The target was a DpnD/PcfM family protein from Lactobacillales.

Target sequence: MEAKKLKKKKKKKNTYKPIKACKFIRKEETIMFYKIRIIETLEKEFEIEAKNEKEALEKIQIAYDNEEIILYPEDLDHKELKIVGYKDTFIEEYETLKRAFYDYDTSYILLRYGCLEKAEKRLIELEMIVSVDKFMNE

Starting minibinder sequence: NSPDSIKDDARIMELKPMLMSMLMEFKAMKKAGASSSALYKLKREIQAVLGELIKLMLKKMDEEANQ

All structures and effects described here were predicted by a structural model and, although plausible, were not verified by measurement.

The first mutant carried Glu52Asp, which shortened an acidic side chain on binder helix 2 that had no stable contact with the target. The edit was predicted to be tolerated, and the starting design remained the reference, the best design so far. The binder shifted, but aspartate likewise found no lasting partner, which probably explained the indifference.

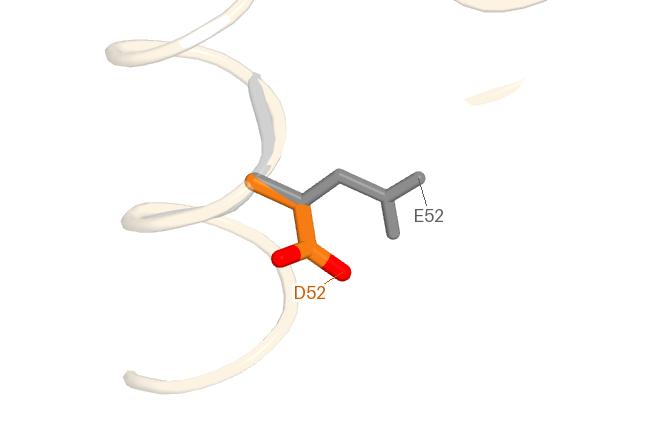
Glu52Asp is shown with the old side chain in gray and the new in orange; target residues, blue in close-ups, are too distant to appear. In every panel, a dashed line is a polar contact in that particular model; the text goes by what most predictions agree on, which may be fewer bonds.

Leu23Phe placed an aromatic ring on helix 1, where leucine had rested against target Val132, Phe135 and Met136. The modelled interaction became much weaker. No reliable binding arrangement emerged, possibly because the rigid ring was too bulky for this hydrophobic patch.

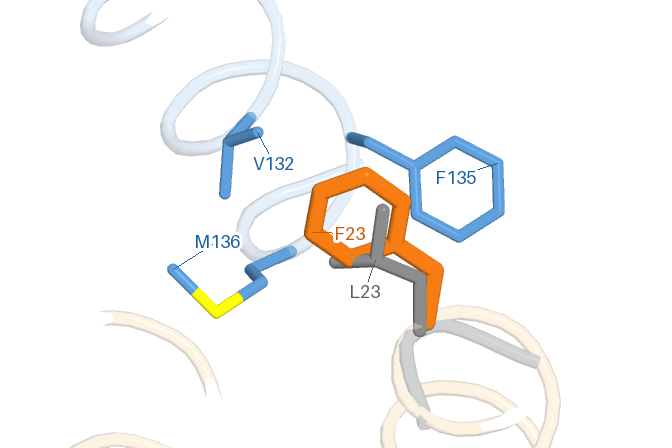
Leu23Phe is overlaid on the reference pose beside target Val132, Phe135 and Met136.

One turn along, Phe26Leu removed a ring that lay against target Met136. This mutant came out behind in the prediction. Leucine still reached Met136 in a shifted pose, but presumably covered it less well than an aromatic face, which pairs favorably with methionine sulfur.

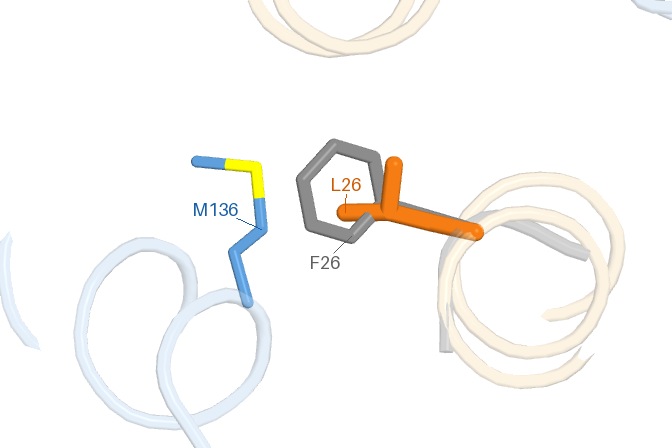
Phe26Leu is shown with target Met136.

Ile46Leu altered a helix 2 residue that also touched target Met136. The edit was predicted to be severely damaging. The binder could no longer be placed with confidence; since the two side chains are isomers, the site appeared sensitive to branching as well as hydrophobicity.

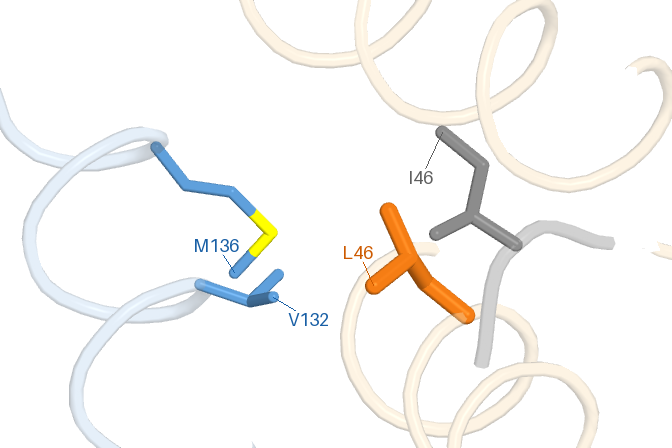
Ile46Leu appears beside target Val132 and Met136.

Lys55Ala trimmed a helix 2 lysine that lacked a persistent target contact. Predicted binding was essentially unchanged, and the edit was not retained. Alanine was equally uninvolved, suggesting that neither length nor charge mattered much here.

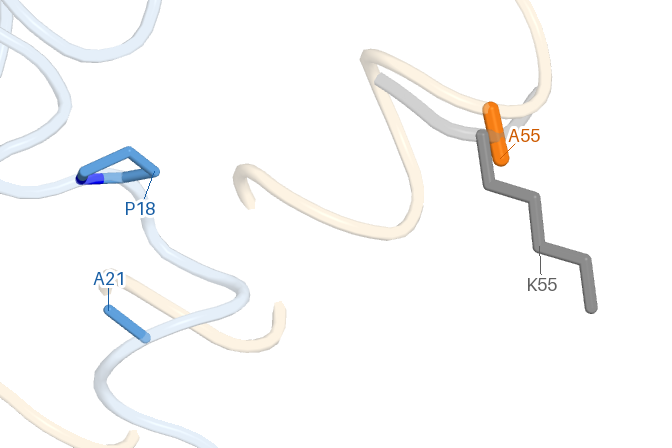
Lys55Ala is drawn with target Pro18 and Ala21.

Met24Glu introduced a charge on helix 1, where methionine only grazed target Phe135. The mutant came out level with the reference and was set aside. Although the pose moved, glutamate made the same glancing contact, consistent with a peripheral position.

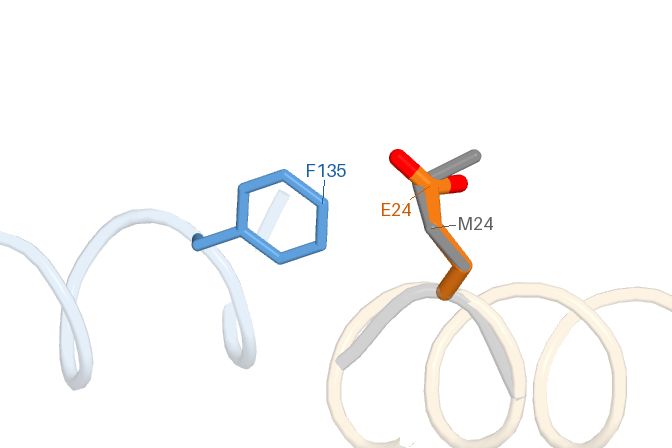
Met24Glu is shown near target Phe135.

Tyr40Ala removed a large helix 2 side chain that had no steady partner on the target. The loss was predicted to be tolerated, without displacing the reference. The binder shifted and alanine also made no lasting contact, so the ring had probably contributed little.

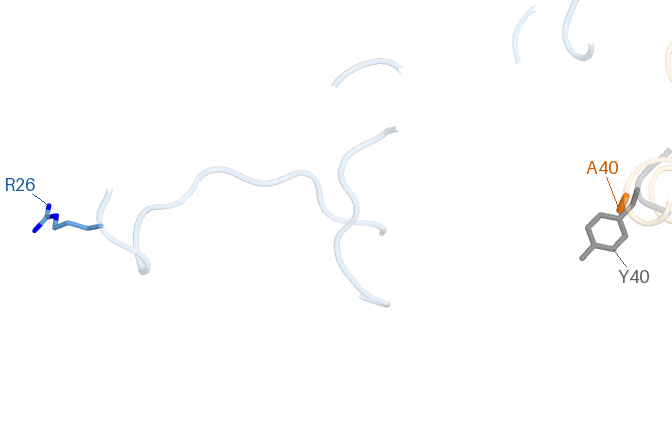
Tyr40Ala appears with target Arg26.

In Lys43Leu, a helix 2 lysine lying against target Met136 gave way to a hydrophobic residue. This was predicted to impair binding. Leucine kept the contact in an altered pose; a flexible chain with a polar tip may have suited the site better than a branched, nonpolar one.

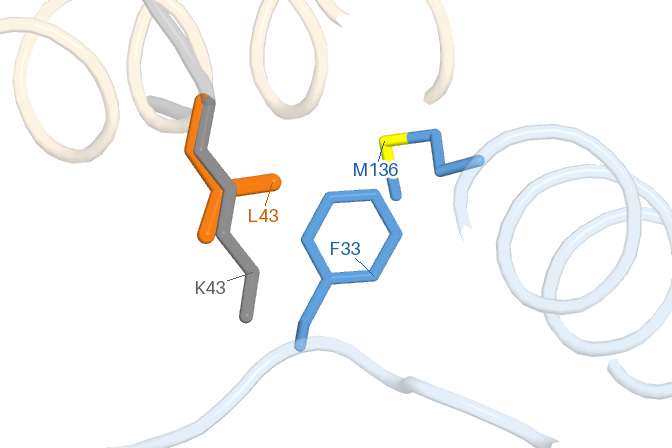
Lys43Leu is drawn with target Phe33 and Met136.

Leu50Asn put a polar amide in the middle of helix 2, where leucine had contacted target Met128, Ile129 and Val132. The edit was predicted to strengthen binding, and this mutant became the reference. Asparagine gave up Ile129 but stayed against Val132 and formed a hydrogen bond to the backbone of Met128. That directional bond plausibly outweighed the lost hydrophobic contact, since a polar group can sit among nonpolar neighbors when it has a partner.

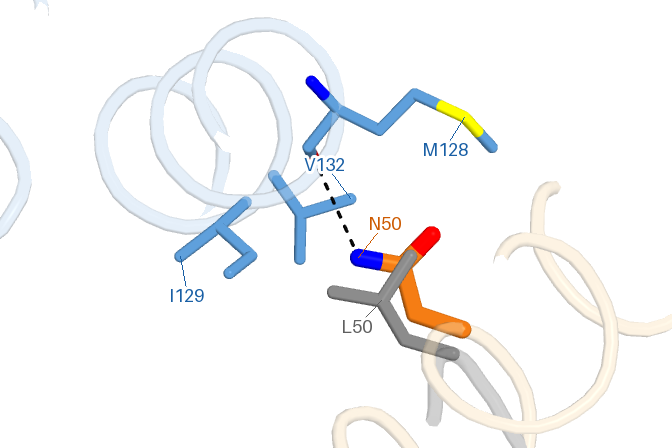
Leu50Asn is shown among target Met128, Ile129 and Val132.

With Asn50 carried forward, Leu23Met lengthened the binder side chain facing target Val132, Phe135 and Met136. The modelled interaction grew weaker. Methionine kept those partners, but binder Asn50 lost its contact with target Val132, suggesting that the different shape disturbed neighboring packing.

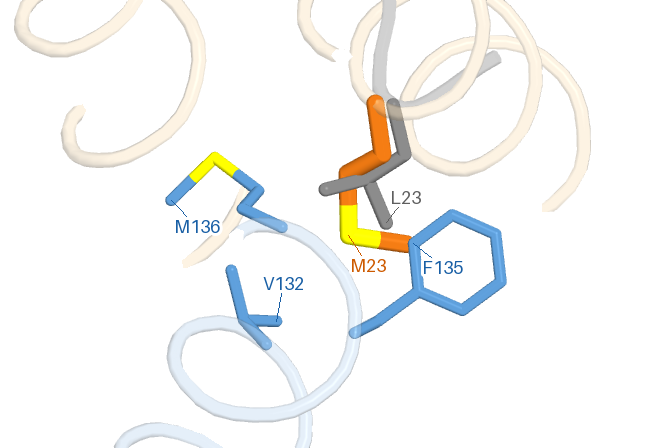
Leu23Met appears with target Val132, Phe135 and Met136.

Asn50Ser shortened the residue that bonded to the backbone of target Met128 and touched target Val132. The mutant fell far behind in the prediction. It yielded no dependable pose; serine can donate a hydrogen bond, but was perhaps too short to reach the backbone or fill the space that leucine and asparagine had occupied.

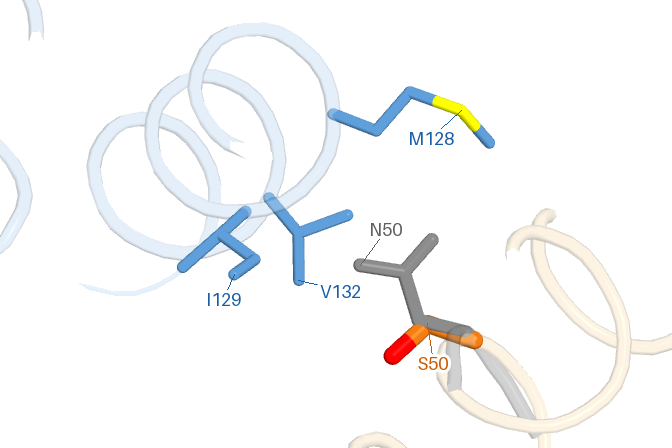
Asn50Ser is overlaid on the reference pose with target Met128, Ile129 and Val132.

Leu23Glu substituted an acid for the leucine nestled against target Val132, Phe135 and Met136. It was predicted to weaken binding greatly. The model settled on no convincing complex, probably reflecting the cost of stripping water from a carboxylate in nonpolar surroundings.

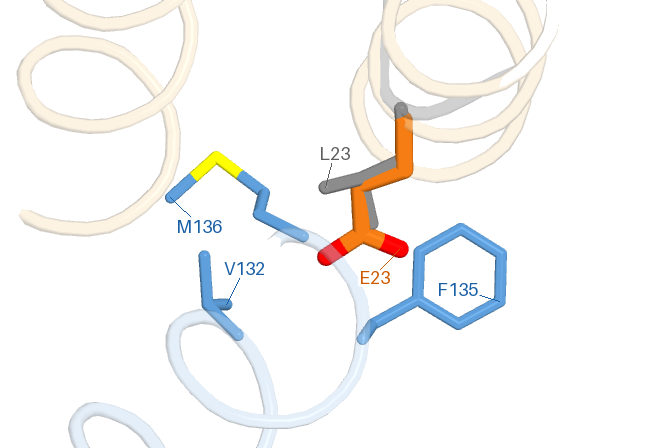
Leu23Glu is drawn beside target Val132, Phe135 and Met136.

Met24Glu was then tested in the Asn50 background, where the methionine lay more firmly against target Phe135. Again the predicted effect was neutral, and methionine was kept. Glutamate merely brushed the ring as the binder shifted, implying that this contact was dispensable.

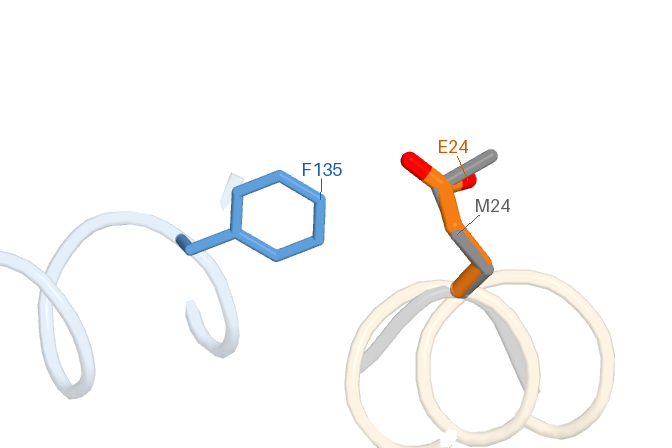
Met24Glu appears next to target Phe135.

Lys27Gln neutralized a helix 1 lysine that leaned on target Phe135 and formed a salt bridge with target Glu138. The edit was predicted to be damaging. In a shifted pose, glutamine still touched Phe135 and hydrogen-bonded to the target backbone at Phe135 and Met136. These bonds apparently did not repay the loss of the salt bridge and of the packing between binder Met24 and target Phe135.

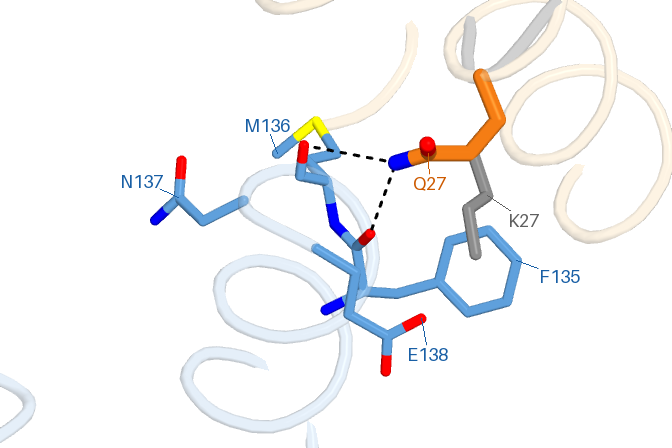
Lys27Gln is shown with target Phe135, Met136, Asn137 and Glu138.

Near the end of helix 2, Asp62Lys reversed the charge of a residue salt-bridged to target Lys121. The reversal was predicted to impair binding. The binder moved and the new lysine scarcely met Lys121, as might be expected when attraction gives way to repulsion.

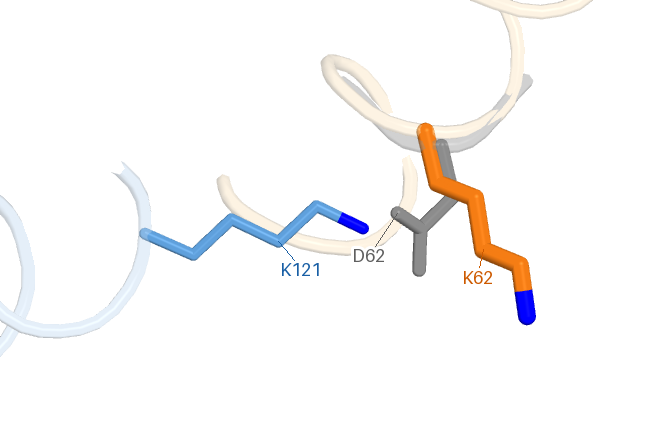
Asp62Lys is drawn with target Lys121.

Lys43Glu reversed another charge, on the side chain resting against target Met136. The modelled interaction was about as strong as before, and the reference stood. Glutamate preserved the contact. Taken with Lys43Leu, this suggested that the position preferred a flexible, polar-tipped residue, whichever its charge.

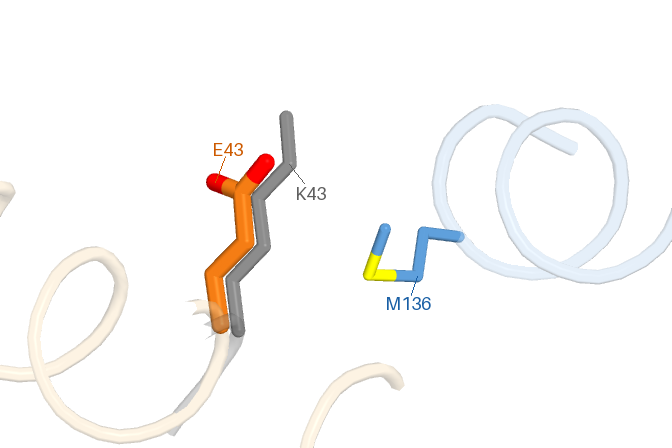
Lys43Glu appears beside target Met136.

Leu23Ala cut back to a methyl group the side chain that spanned target Val132, Phe135 and Met136. The prediction placed this mutant behind the reference. Alanine reached only Phe135, and the binder resettled, bringing its Leu19, Met20 and Lys27 against target Val132, Phe135 and Met136, respectively. Meanwhile, binder Lys30 lost its hydrogen bond to the target Met136 backbone, and binder Leu53 and Leu58 parted from target Met128 and Lys121. Compensating for the missing bulk seemed to cost contacts along the interface.

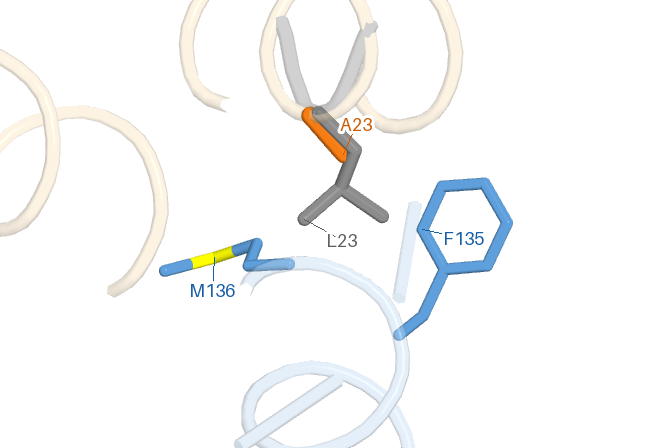
Leu23Ala is shown with target Phe135 and Met136.

Phe26Leu was revisited with Asn50 in the binder, again removing the ring from target Met136. This time it was predicted to weaken binding sharply. Leucine still touched Met136, but binder Leu23 lost its hold on target Val132 and Met136, so the ring may also have helped to seat its neighbor.

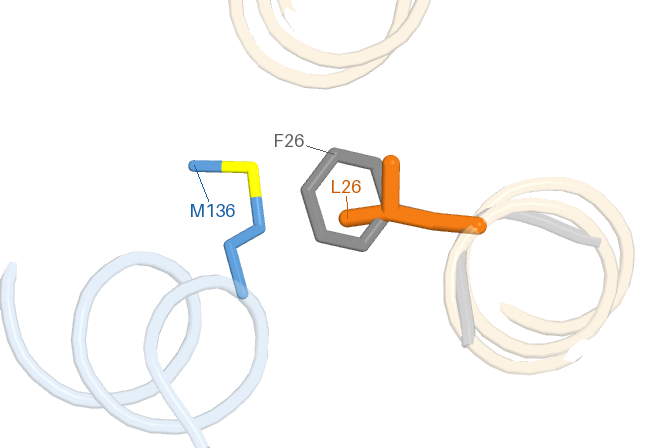
Phe26Leu is drawn next to target Met136.

Met57Val replaced a long, flexible helix 2 residue that lay against target Met128 with a compact, branched one. The edit was predicted to improve binding and was adopted into the reference. Valine kept the same partner, so the contacts alone did not explain the gain; it may have had less freedom to lose on binding.

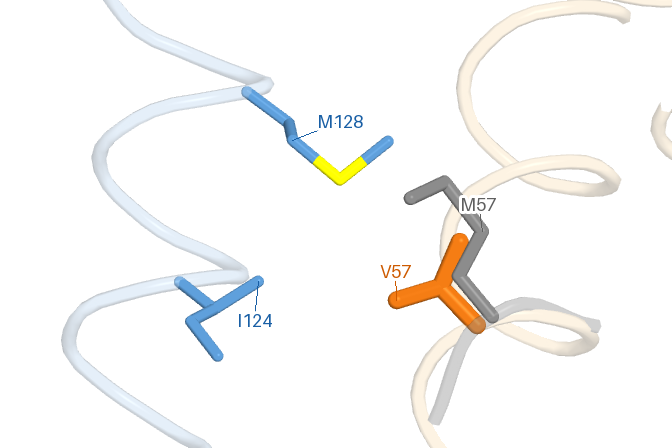
Met57Val appears with target Ile124 and Met128.

The best design overall combined Leu50Asn and Met57Val. It came out far ahead of the starting design in the prediction, with a confidently modelled interface.

Final sequence: NSPDSIKDDARIMELKPMLMSMLMEFKAMKKAGASSSALYKLKREIQAVNGELIKLVLKKMDEEANQ

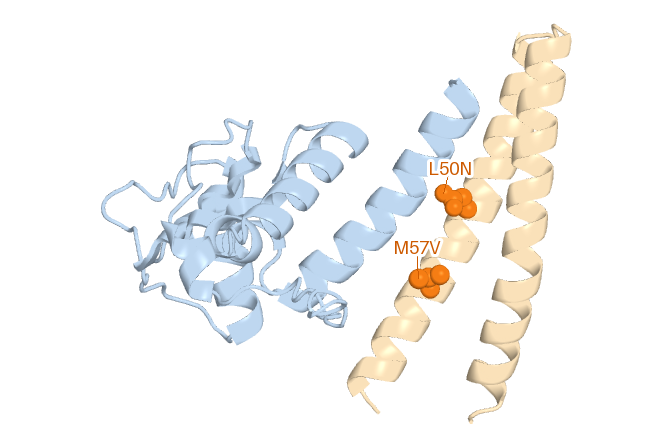
The final complex is shown with the target in pale blue, the binder in pale orange, and the Leu50Asn and Met57Val side chains as orange spheres.

The predictions favored a binder whose two helices covered the target's C-terminal helix, particularly Met128, Val132, Phe135 and Met136. Around target Met136, exact hydrophobic shape appeared to matter: the binder did best with leucine at 23, an aromatic phenylalanine at 26 and isoleucine at 46. At target Met128, the preference was for asparagine at binder position 50, long enough to bond to the backbone, and a compact valine at 57. Binder Leu53, Ile54, Leu58 and Met61 extended the packing and Lys30 added a backbone hydrogen bond, although none of these was varied.

Complementary charges were favored at both ends of the site, pairing binder Lys27 with target Glu138 and binder Asp62 with target Lys121. Binder position 43 accepted lysine or glutamate, while 24, 40, 52 and 55 tolerated the edits tried. The predictions argued against resizing or charging the binder's residue 23, removing the ring at 26, placing leucine at 43 or 46, shortening 50 to serine, or breaking either salt bridge.